# Fitting a helical minibinder to TusB

How does a small protein cover a greasy patch that has acids along its edge? Nonpolar side chains gain from being buried, while charged ones pay for losing their water unless they find a partner. This site on TusB, a sulfurtransferase complex subunit from Methylococcales, presents both kinds side by side. All structures and binding outcomes here come from computation, not measurement.

Target sequence: MGVLHLVSRSPGESLALAQCLERAGASDAVLLLEGGVYAAIKDSVLAPKLAGSMQCVTIHALAPDLRARGIAAEEVIAGVVLIEYEGFVELSILHNPIISWS

Starting binder, 73 residues: SLSFADLDPAGRIIFRVMRRDKKAFKKDLRKVKRELGLDDDDDDDDDDDDDDEEEVLRLFFMFVELVMKKRQQ

Structure prediction before any mutation:
């Protein structure tokens, strides 16, 4: 049972996502939420690192937070899984522990 | 009654995130209820910013329970 990593800060605000991706393992999942969803946009500074990490971890973004920021699904990096609150609950059931990065 | 202290650490994290977006959370709750055939027992209360913490928490516990039930199907 892998770790669920929560990243709530954008790459412009903190090193949280970069640090998270250095530590995440093969059974882990990453969920981008709140301001962290900006990392999932195709021209994000971390887009190459996210693309590389998808070989080992599943990267998710919380769709309510994308909609709140006016980010269309088409602007999101291919391979990032868009989830609703139901999906967030499902991830929390399937992973232990849950770690927040800020 | 149910309280925030009754949530495990994972539940507390999810609740804090969902509480900040009550409208989207309630929409997802309604969707899960419909998928399970339960939509006749919950008329939408008109959502407003006055929902108290206890009511939102009760709805959150229900949401988690229904998601787990759906997953077992």
């Amino acid at each position: 049972m892998g770790v669920l990593h929560l990243v709530s800060r954008s790459p412009g605000e903190s090193l949280a996502l970069a640090q998270c991706l250095e530590r995440a393992g093969a059974s882990d999942a990453v969920l981008l939420l709140e301001g962290g969803v900006y990392a999932a946009i195709k021209d994000s500074v971390l887009a190459p690192k996210l693309a590389g990490s998808m070989q080992c971890v599943t990267i998710h973004a919380l769709a309510p937070d994308l909609r709140a920021r006016g980010i269309a699904a088409e602007e999101v990096i291919a391979g990032v899984v868009l989830i609703e609150y139901e999906g967030f609950v499902e991830l929390s059931i399937l992973h232990n522990p849950i770690i927040s990065w800020s | 009654s149910l309280s925030f202290a009754d949530l495990d650490p994972a539940g507390r994290i999810i609740f804090r995130v969902m509480r900040r977006d009550k409208k989207a959370f309630k929409k997802d709750l309604r969707k899960v209820k419909r998928e399970l055939g339960l939509d006749d027992d919950d008329d939408d209360d008109d959502d407003d910013d006055d929902d108290d913490e206890e009511e939102v928490l009760r709805l959150f516990f229900m949401f988690v329970e229904l998601v787990m039930k759906k997953r077992q199907q």

Each trial changes the binder and is compared with the reference, the best design so far.

## The nonpolar face and its rim

Problem. What happens in helix 3 if Phe63 goes to Lys and Arg71 to Gln?

Solution. The variant is a far poorer predicted binder. Phe63 lies against target Tyr85, Glu86 and Val89, whereas Lys meets Ile93 in a shifted pose. Gln71 loses arginine's contact with target Leu94. Stripping away an aromatic surface is a plausible cost, though either change could be responsible.

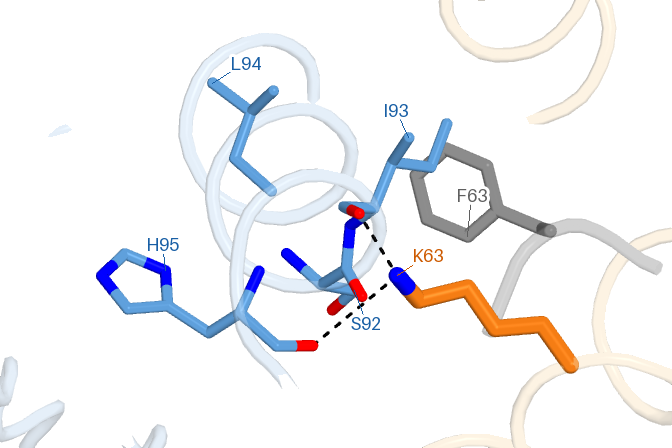
Phe63 to Lys near target Ile93 and Leu94, with the old binder overlaid on the new pose, the old side chain gray, the new orange and the target blue. These views use one predicted model apiece and draw its polar contacts as dashes; the text follows the consensus of the predictions, so the two can differ.

Problem. How does helix 1 take Ile14 to Gln, Val17 to Ile and Arg20 to Glu?

Solution. The set is computed to be strongly unfavorable, and no reliable pose emerges. In the reference, Ile14 touches target Phe88, Val17 touches Leu33 and Phe88, and Arg20 forms a salt bridge with Glu34. Gln would put an amide against a nonpolar ring, and Glu would set acid against acid.

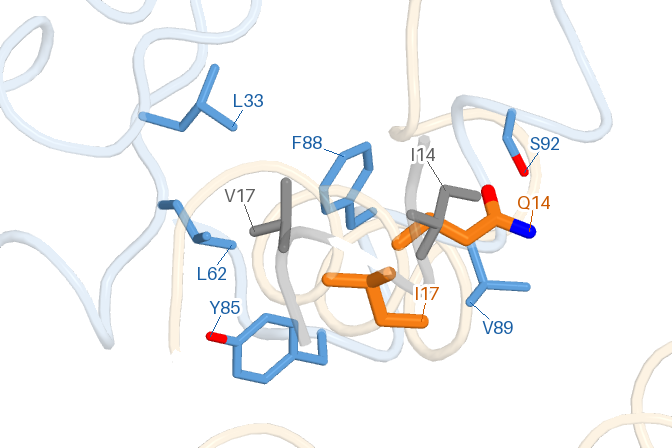
Ile14 to Gln and Val17 to Ile, overlaid on the earlier pose near target Leu33 and Phe88.

Problem. What about Leu2 to Pro in a loop, with Asp52 to Gly and Met68 to Arg in helix 3?

Solution. This design is expected to be a stronger binder, and all three changes carry forward. Positions 2 and 52 have no lasting target contact before or after. Arg68 rests against target Ile93 as Met did, while binder Lys70 stops packing against Glu86. These contacts do not explain the gain.

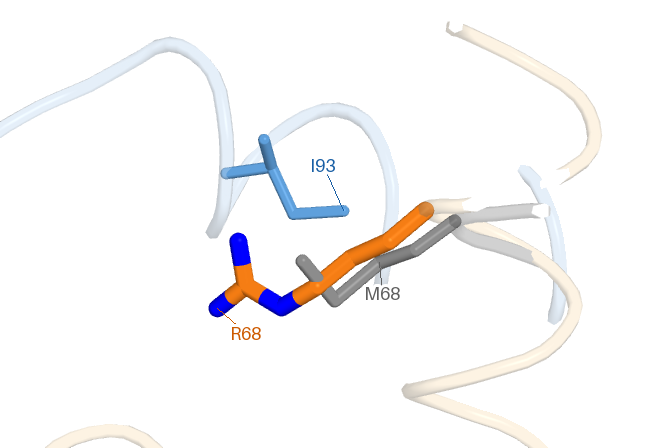
Met68 to Arg beside target Ile93.

Problem. Suppose we change Val17 to His, Asp28 to Glu and Phe63 to Tyr, one in each helix?

Solution. We get a poorer predicted binder. The pose shifts, and His17 leaves target Leu33 and Phe88 for Glu34, Leu62, Tyr85 and a hydrogen bond to Asp65. Glu28 loses aspartate's hydrogen bonds to the backbone of target Tyr85 and Glu86. Tyr63 bonds to that Glu86 backbone but loses Tyr85. The new polar contacts apparently fail to repay what is lost.

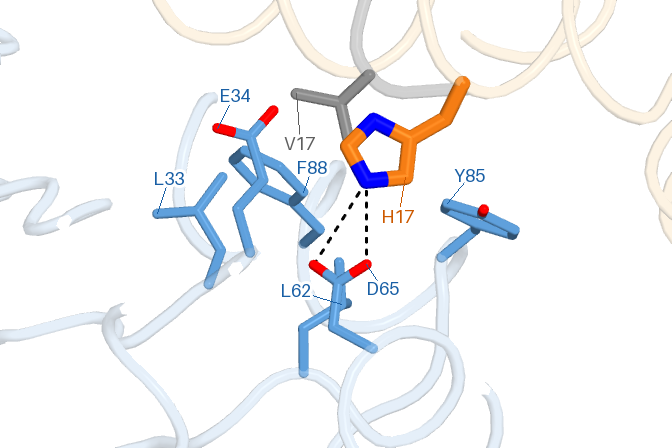
Val17 to His among target Leu33, Glu34, Asp65 and Phe88.

Problem. What comes of trimming Ile14 to Val in helix 1 and Phe25 to Ala in helix 2?

Solution. The pair is computed to be unfavorable. Val14 still meets target Phe88, and Ala25 sits against Tyr85, which Phe only grazes. Smaller side chains may bury less surface or leave gaps within the binder. Binder Lys31 also loses a salt bridge to target Glu86.

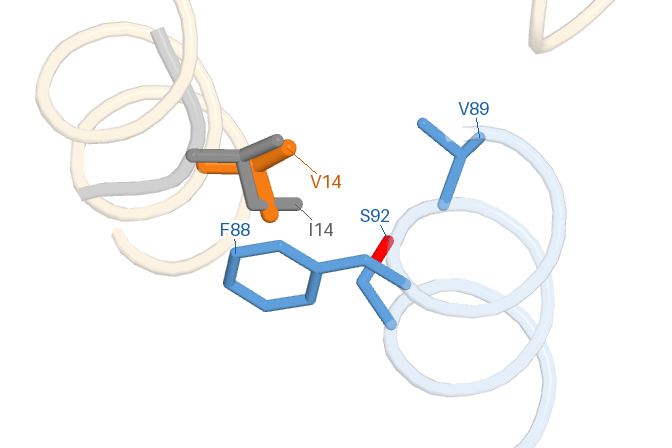
Ile14 to Val near target Phe88, Val89 and Ser92.

## Around target Tyr85 and the neighboring acids

Problem. How do Arg20 to Tyr and, in helix 2, Ala24 to Gly fare?

Solution. A weaker binder is expected. Arg20 pairs with target Glu34 and Asp65, while neutral Tyr finds no stable partner. Gly24 keeps only a trace of alanine's contact with target Tyr85, and glycine tends to loosen helices. Both effects could contribute.

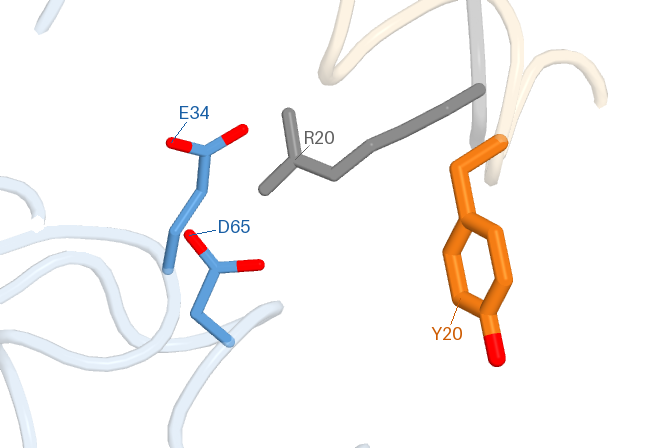
Arg20 to Tyr near target Glu34 and Asp65.

Problem. What follows from Ala24 to Ile, Phe63 to Glu and Arg71 to Asn?

Solution. The combination is computed to be highly unfavorable. Ile24 stays against target Tyr85, but Glu63 gives up all the ring's contacts, and Asn71 leaves target Leu94 and merely brushes Asn96. As in the first trial, a charge at 63 and a shorter amide at 71 seem ill suited to nonpolar partners.

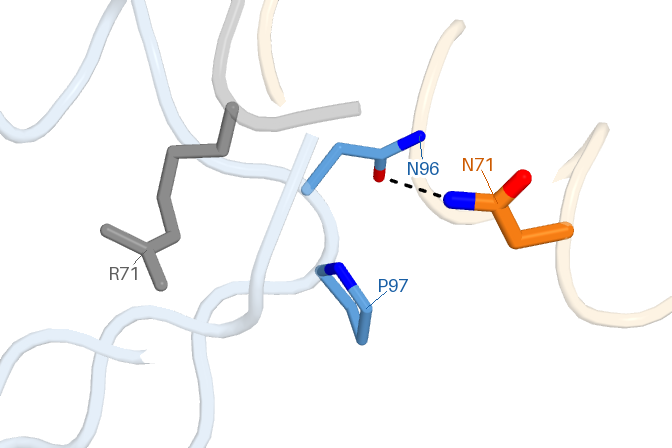
Arg71 to Asn near target Asn96 and Pro97, with the old binder overlaid on the new pose.

Problem. Within helix 2, what do Phe25 to Tyr and Asp28 to Ser do?

Solution. They make a poorer predicted binder. Tyr25 goes beyond phenylalanine's glancing contact to reach target Tyr85, Phe88 and Val89, while binder Phe63 loses Val89. Ser28 replaces aspartate's two backbone hydrogen bonds with a bond to target Glu86. That trade may cost more than is gained by removing a negative charge near target Glu84.

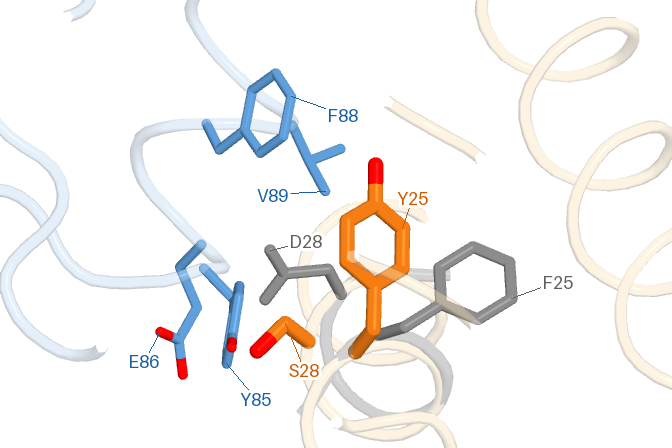
Asp28 to Ser and Phe25 to Tyr near target Tyr85, Glu86, Phe88 and Val89, with the old binder overlaid on the new pose.

Problem. And Val32 to Tyr in helix 2, together with Arg71 to Leu?

Solution. Expect a much weaker binder. Tyr32 keeps valine's contact with target Glu86, and Leu71 adds Glu90 and Ile93 to Leu94. However, binder Asp21 and Ala24 stop packing against target Tyr85, and Lys31 loses its salt bridge to Glu86. Extra contact in one place may disturb the fit elsewhere.

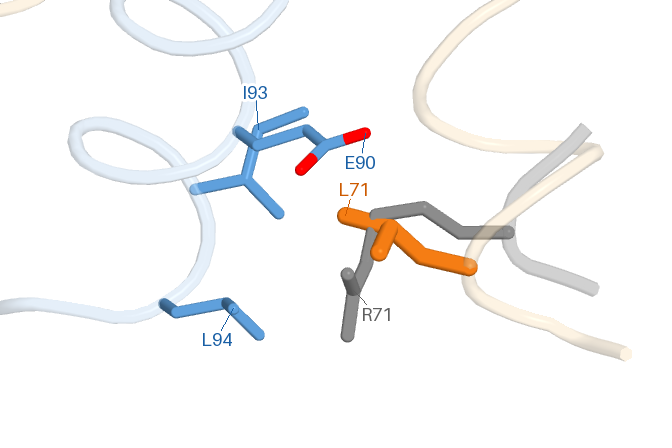
Arg71 to Leu beside target Glu90, Ile93 and Leu94.

Problem. What if Ile13 goes to Leu in helix 1, Arg20 to Lys and Asp28 to Leu?

Solution. The result is a far poorer predicted binder, docked differently. Position 13 moves from target Leu6 to Leu33, Leu62, Tyr85 and Phe88. Lys20 lies against target Tyr85 with no salt bridge, and Leu28 moves to Val89 and Ile93. Leucine's side chain cannot make aspartate's hydrogen bonds, which may help fix the orientation.

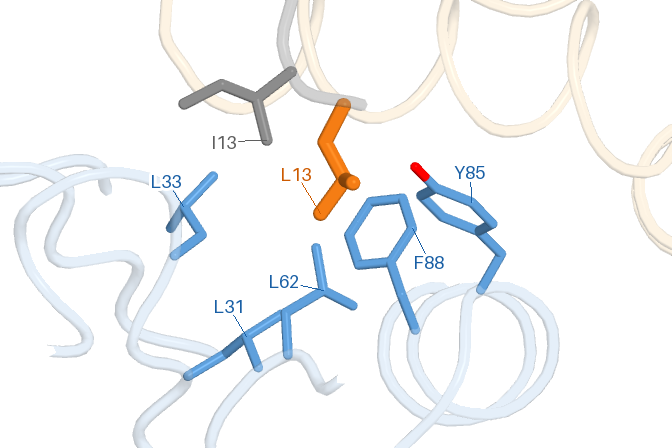
Ile13 to Leu among target Leu33, Leu62, Tyr85 and Phe88, with the old binder overlaid on the new pose.

Problem. How about Asp21 to Asn, in the loop after helix 1, and Val64 to Leu in helix 3?

Solution. The pair is computed to be favorable and joins the reference. Asn21 gives up a hydrogen bond to target Tyr85, only skimming it and Pro64. Binder Leu64 keeps valine's contact with target Val89. Binder Ile13 gains target Ile98, and Ala24 moves from Tyr85 to Pro64. Shedding a charge near an acidic surface may help, as may leucine's greater preference for helices, but the two are not tested apart.

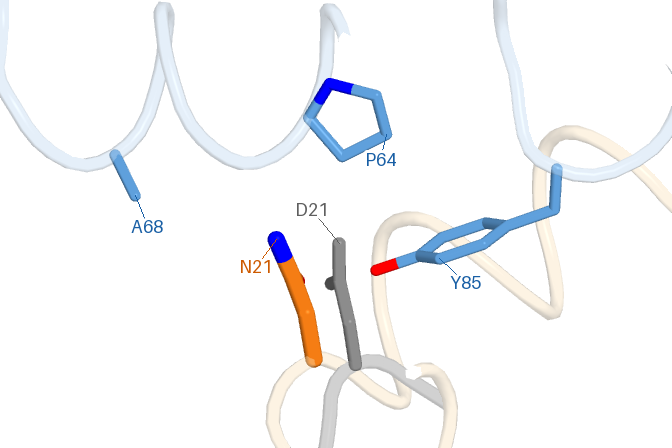
Asp21 to Asn near target Pro64, Ala68 and Tyr85.

## The charged edge and the ridge beside target Phe88

Problem. What does Arg20 to Lys do alongside Gln72 to Ala in helix 3?

Solution. The computed effect is about neutral, so the reference stands. Lys keeps the salt bridge to target Glu34, and position 72 stays clear of the target. The earlier setback involving Lys20 therefore probably depends on its companion changes.

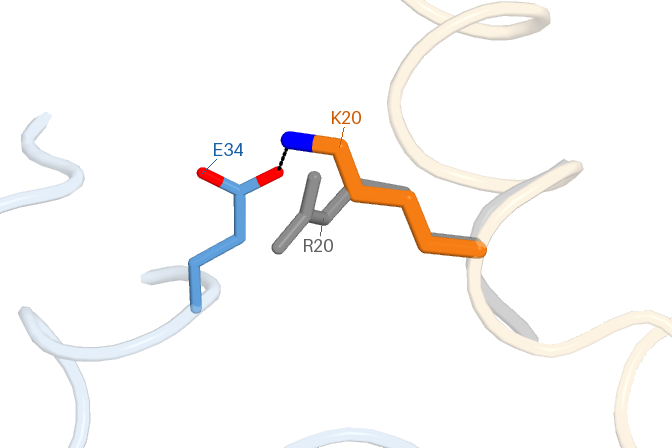
Arg20 to Lys beside target Glu34.

Problem. Consider Arg16 to Gln in helix 1, Val32 to Leu, and Asp50 to Glu in a loop: what results?

Solution. Predicted binding is essentially unchanged, and none is kept. Positions 16 and 50 make no regular target contact in either form. Leu32 meets target Glu86 more lightly than Val, suggesting some slack there.

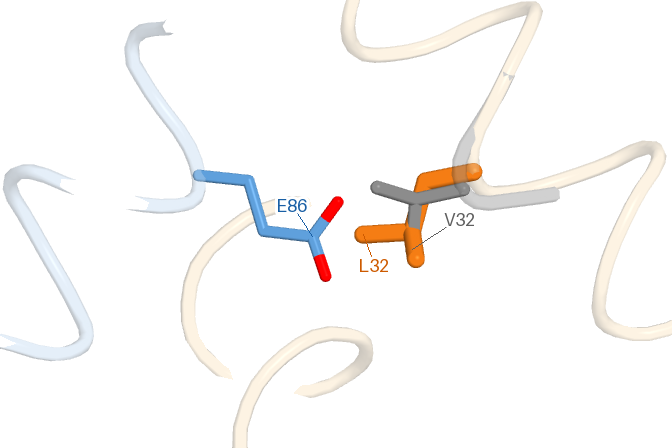
Val32 to Leu near target Glu86.

Problem. What if Arg20 to Lys is paired with Lys26 to Arg in helix 2?

Solution. The variant is a comparable predicted binder and is not adopted. Neither residue at 26 engages the target, and Lys20 again pairs with target Glu34. Either positive side chain appears to serve.

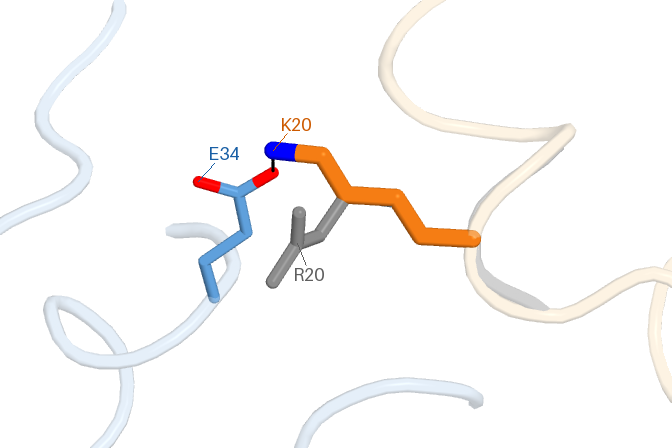
Arg20 to Lys next to target Glu34.

Problem. What is the effect of Ala10 to Arg in helix 1 and Phe25 to Asp?

Solution. A much weaker binder is expected, with no trustworthy pose. In the reference, Ala10 just reaches target Ser92 and Ile98, and Phe25 rests on Tyr85. Arg may crowd the first spot, while Asp would swap a ring for a charge at the second.

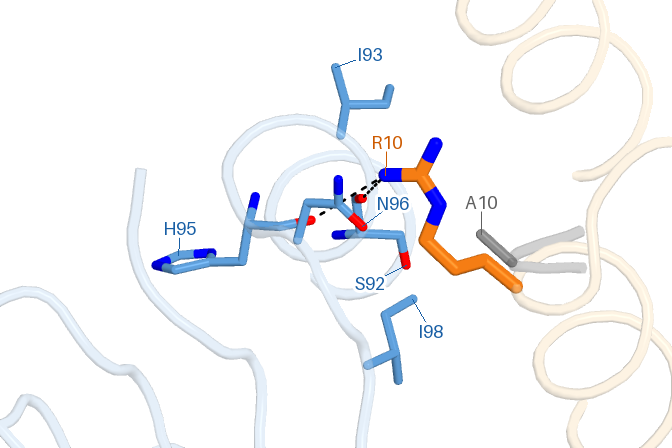
Ala10 to Arg near target Ser92, Ile93 and Ile98.

Problem. How does the binder take Ile14 to Asn, Val32 to Ala and, in helix 3, Val67 to Thr?

Solution. These changes are computed to be very unfavorable, leaving the pose uncertain. In the reference, Ile14 covers target Phe88 and Val89, Val32 touches Glu86, and Val67 spans Glu86 and Val89. Each replacement offers less nonpolar surface, a likely shared cause.

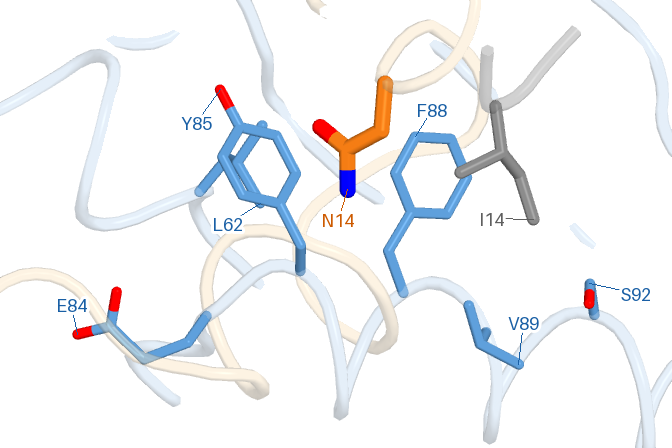
Ile14 to Asn, overlaid on the earlier pose near target Tyr85, Phe88 and Val89.

## What TusB asks of a binder

The best design comes from trial 11 and carries Leu2 to Pro, Asp21 to Asn, Asp52 to Gly, Val64 to Leu and Met68 to Arg. It is a far better predicted binder than the start, with a confidently modelled interface.

Its sequence: SPSFADLDPAGRIIFRVMRRNKKAFKKDLRKVKRELGLDDDDDDDDDDDDDGEEEVLRLFFMFLELVRKKRQQ

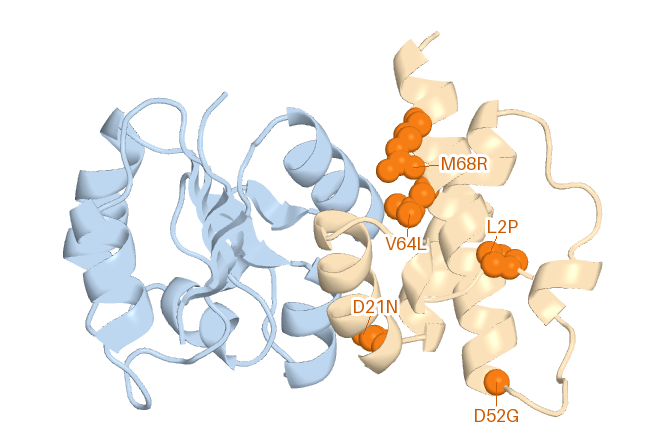
The final complex, with the target pale blue, the binder pale orange and side chains that differ from the start as orange spheres.

The predictions favor a nonpolar center. Binder Ile14 and Val17 cover target Phe88 and its neighbors, Met18, Phe25 and Phe63 meet Tyr85, and Phe63, Leu64 and Val67 gather around Val89. At the rim, they favor Arg or Lys at binder position 20 for target Glu34, Asp28 for the backbone of Tyr85, and Arg71 along Ile93 and Leu94. Binder Lys70 adds a salt bridge to target Glu86.

Because changes come in groups, individual preferences remain inferences. The predictions argue against polar or charged replacements at binder positions 14, 25 and 63, against losing the positive charge at 20, and against gaining contacts at the expense of the fit around target Tyr85.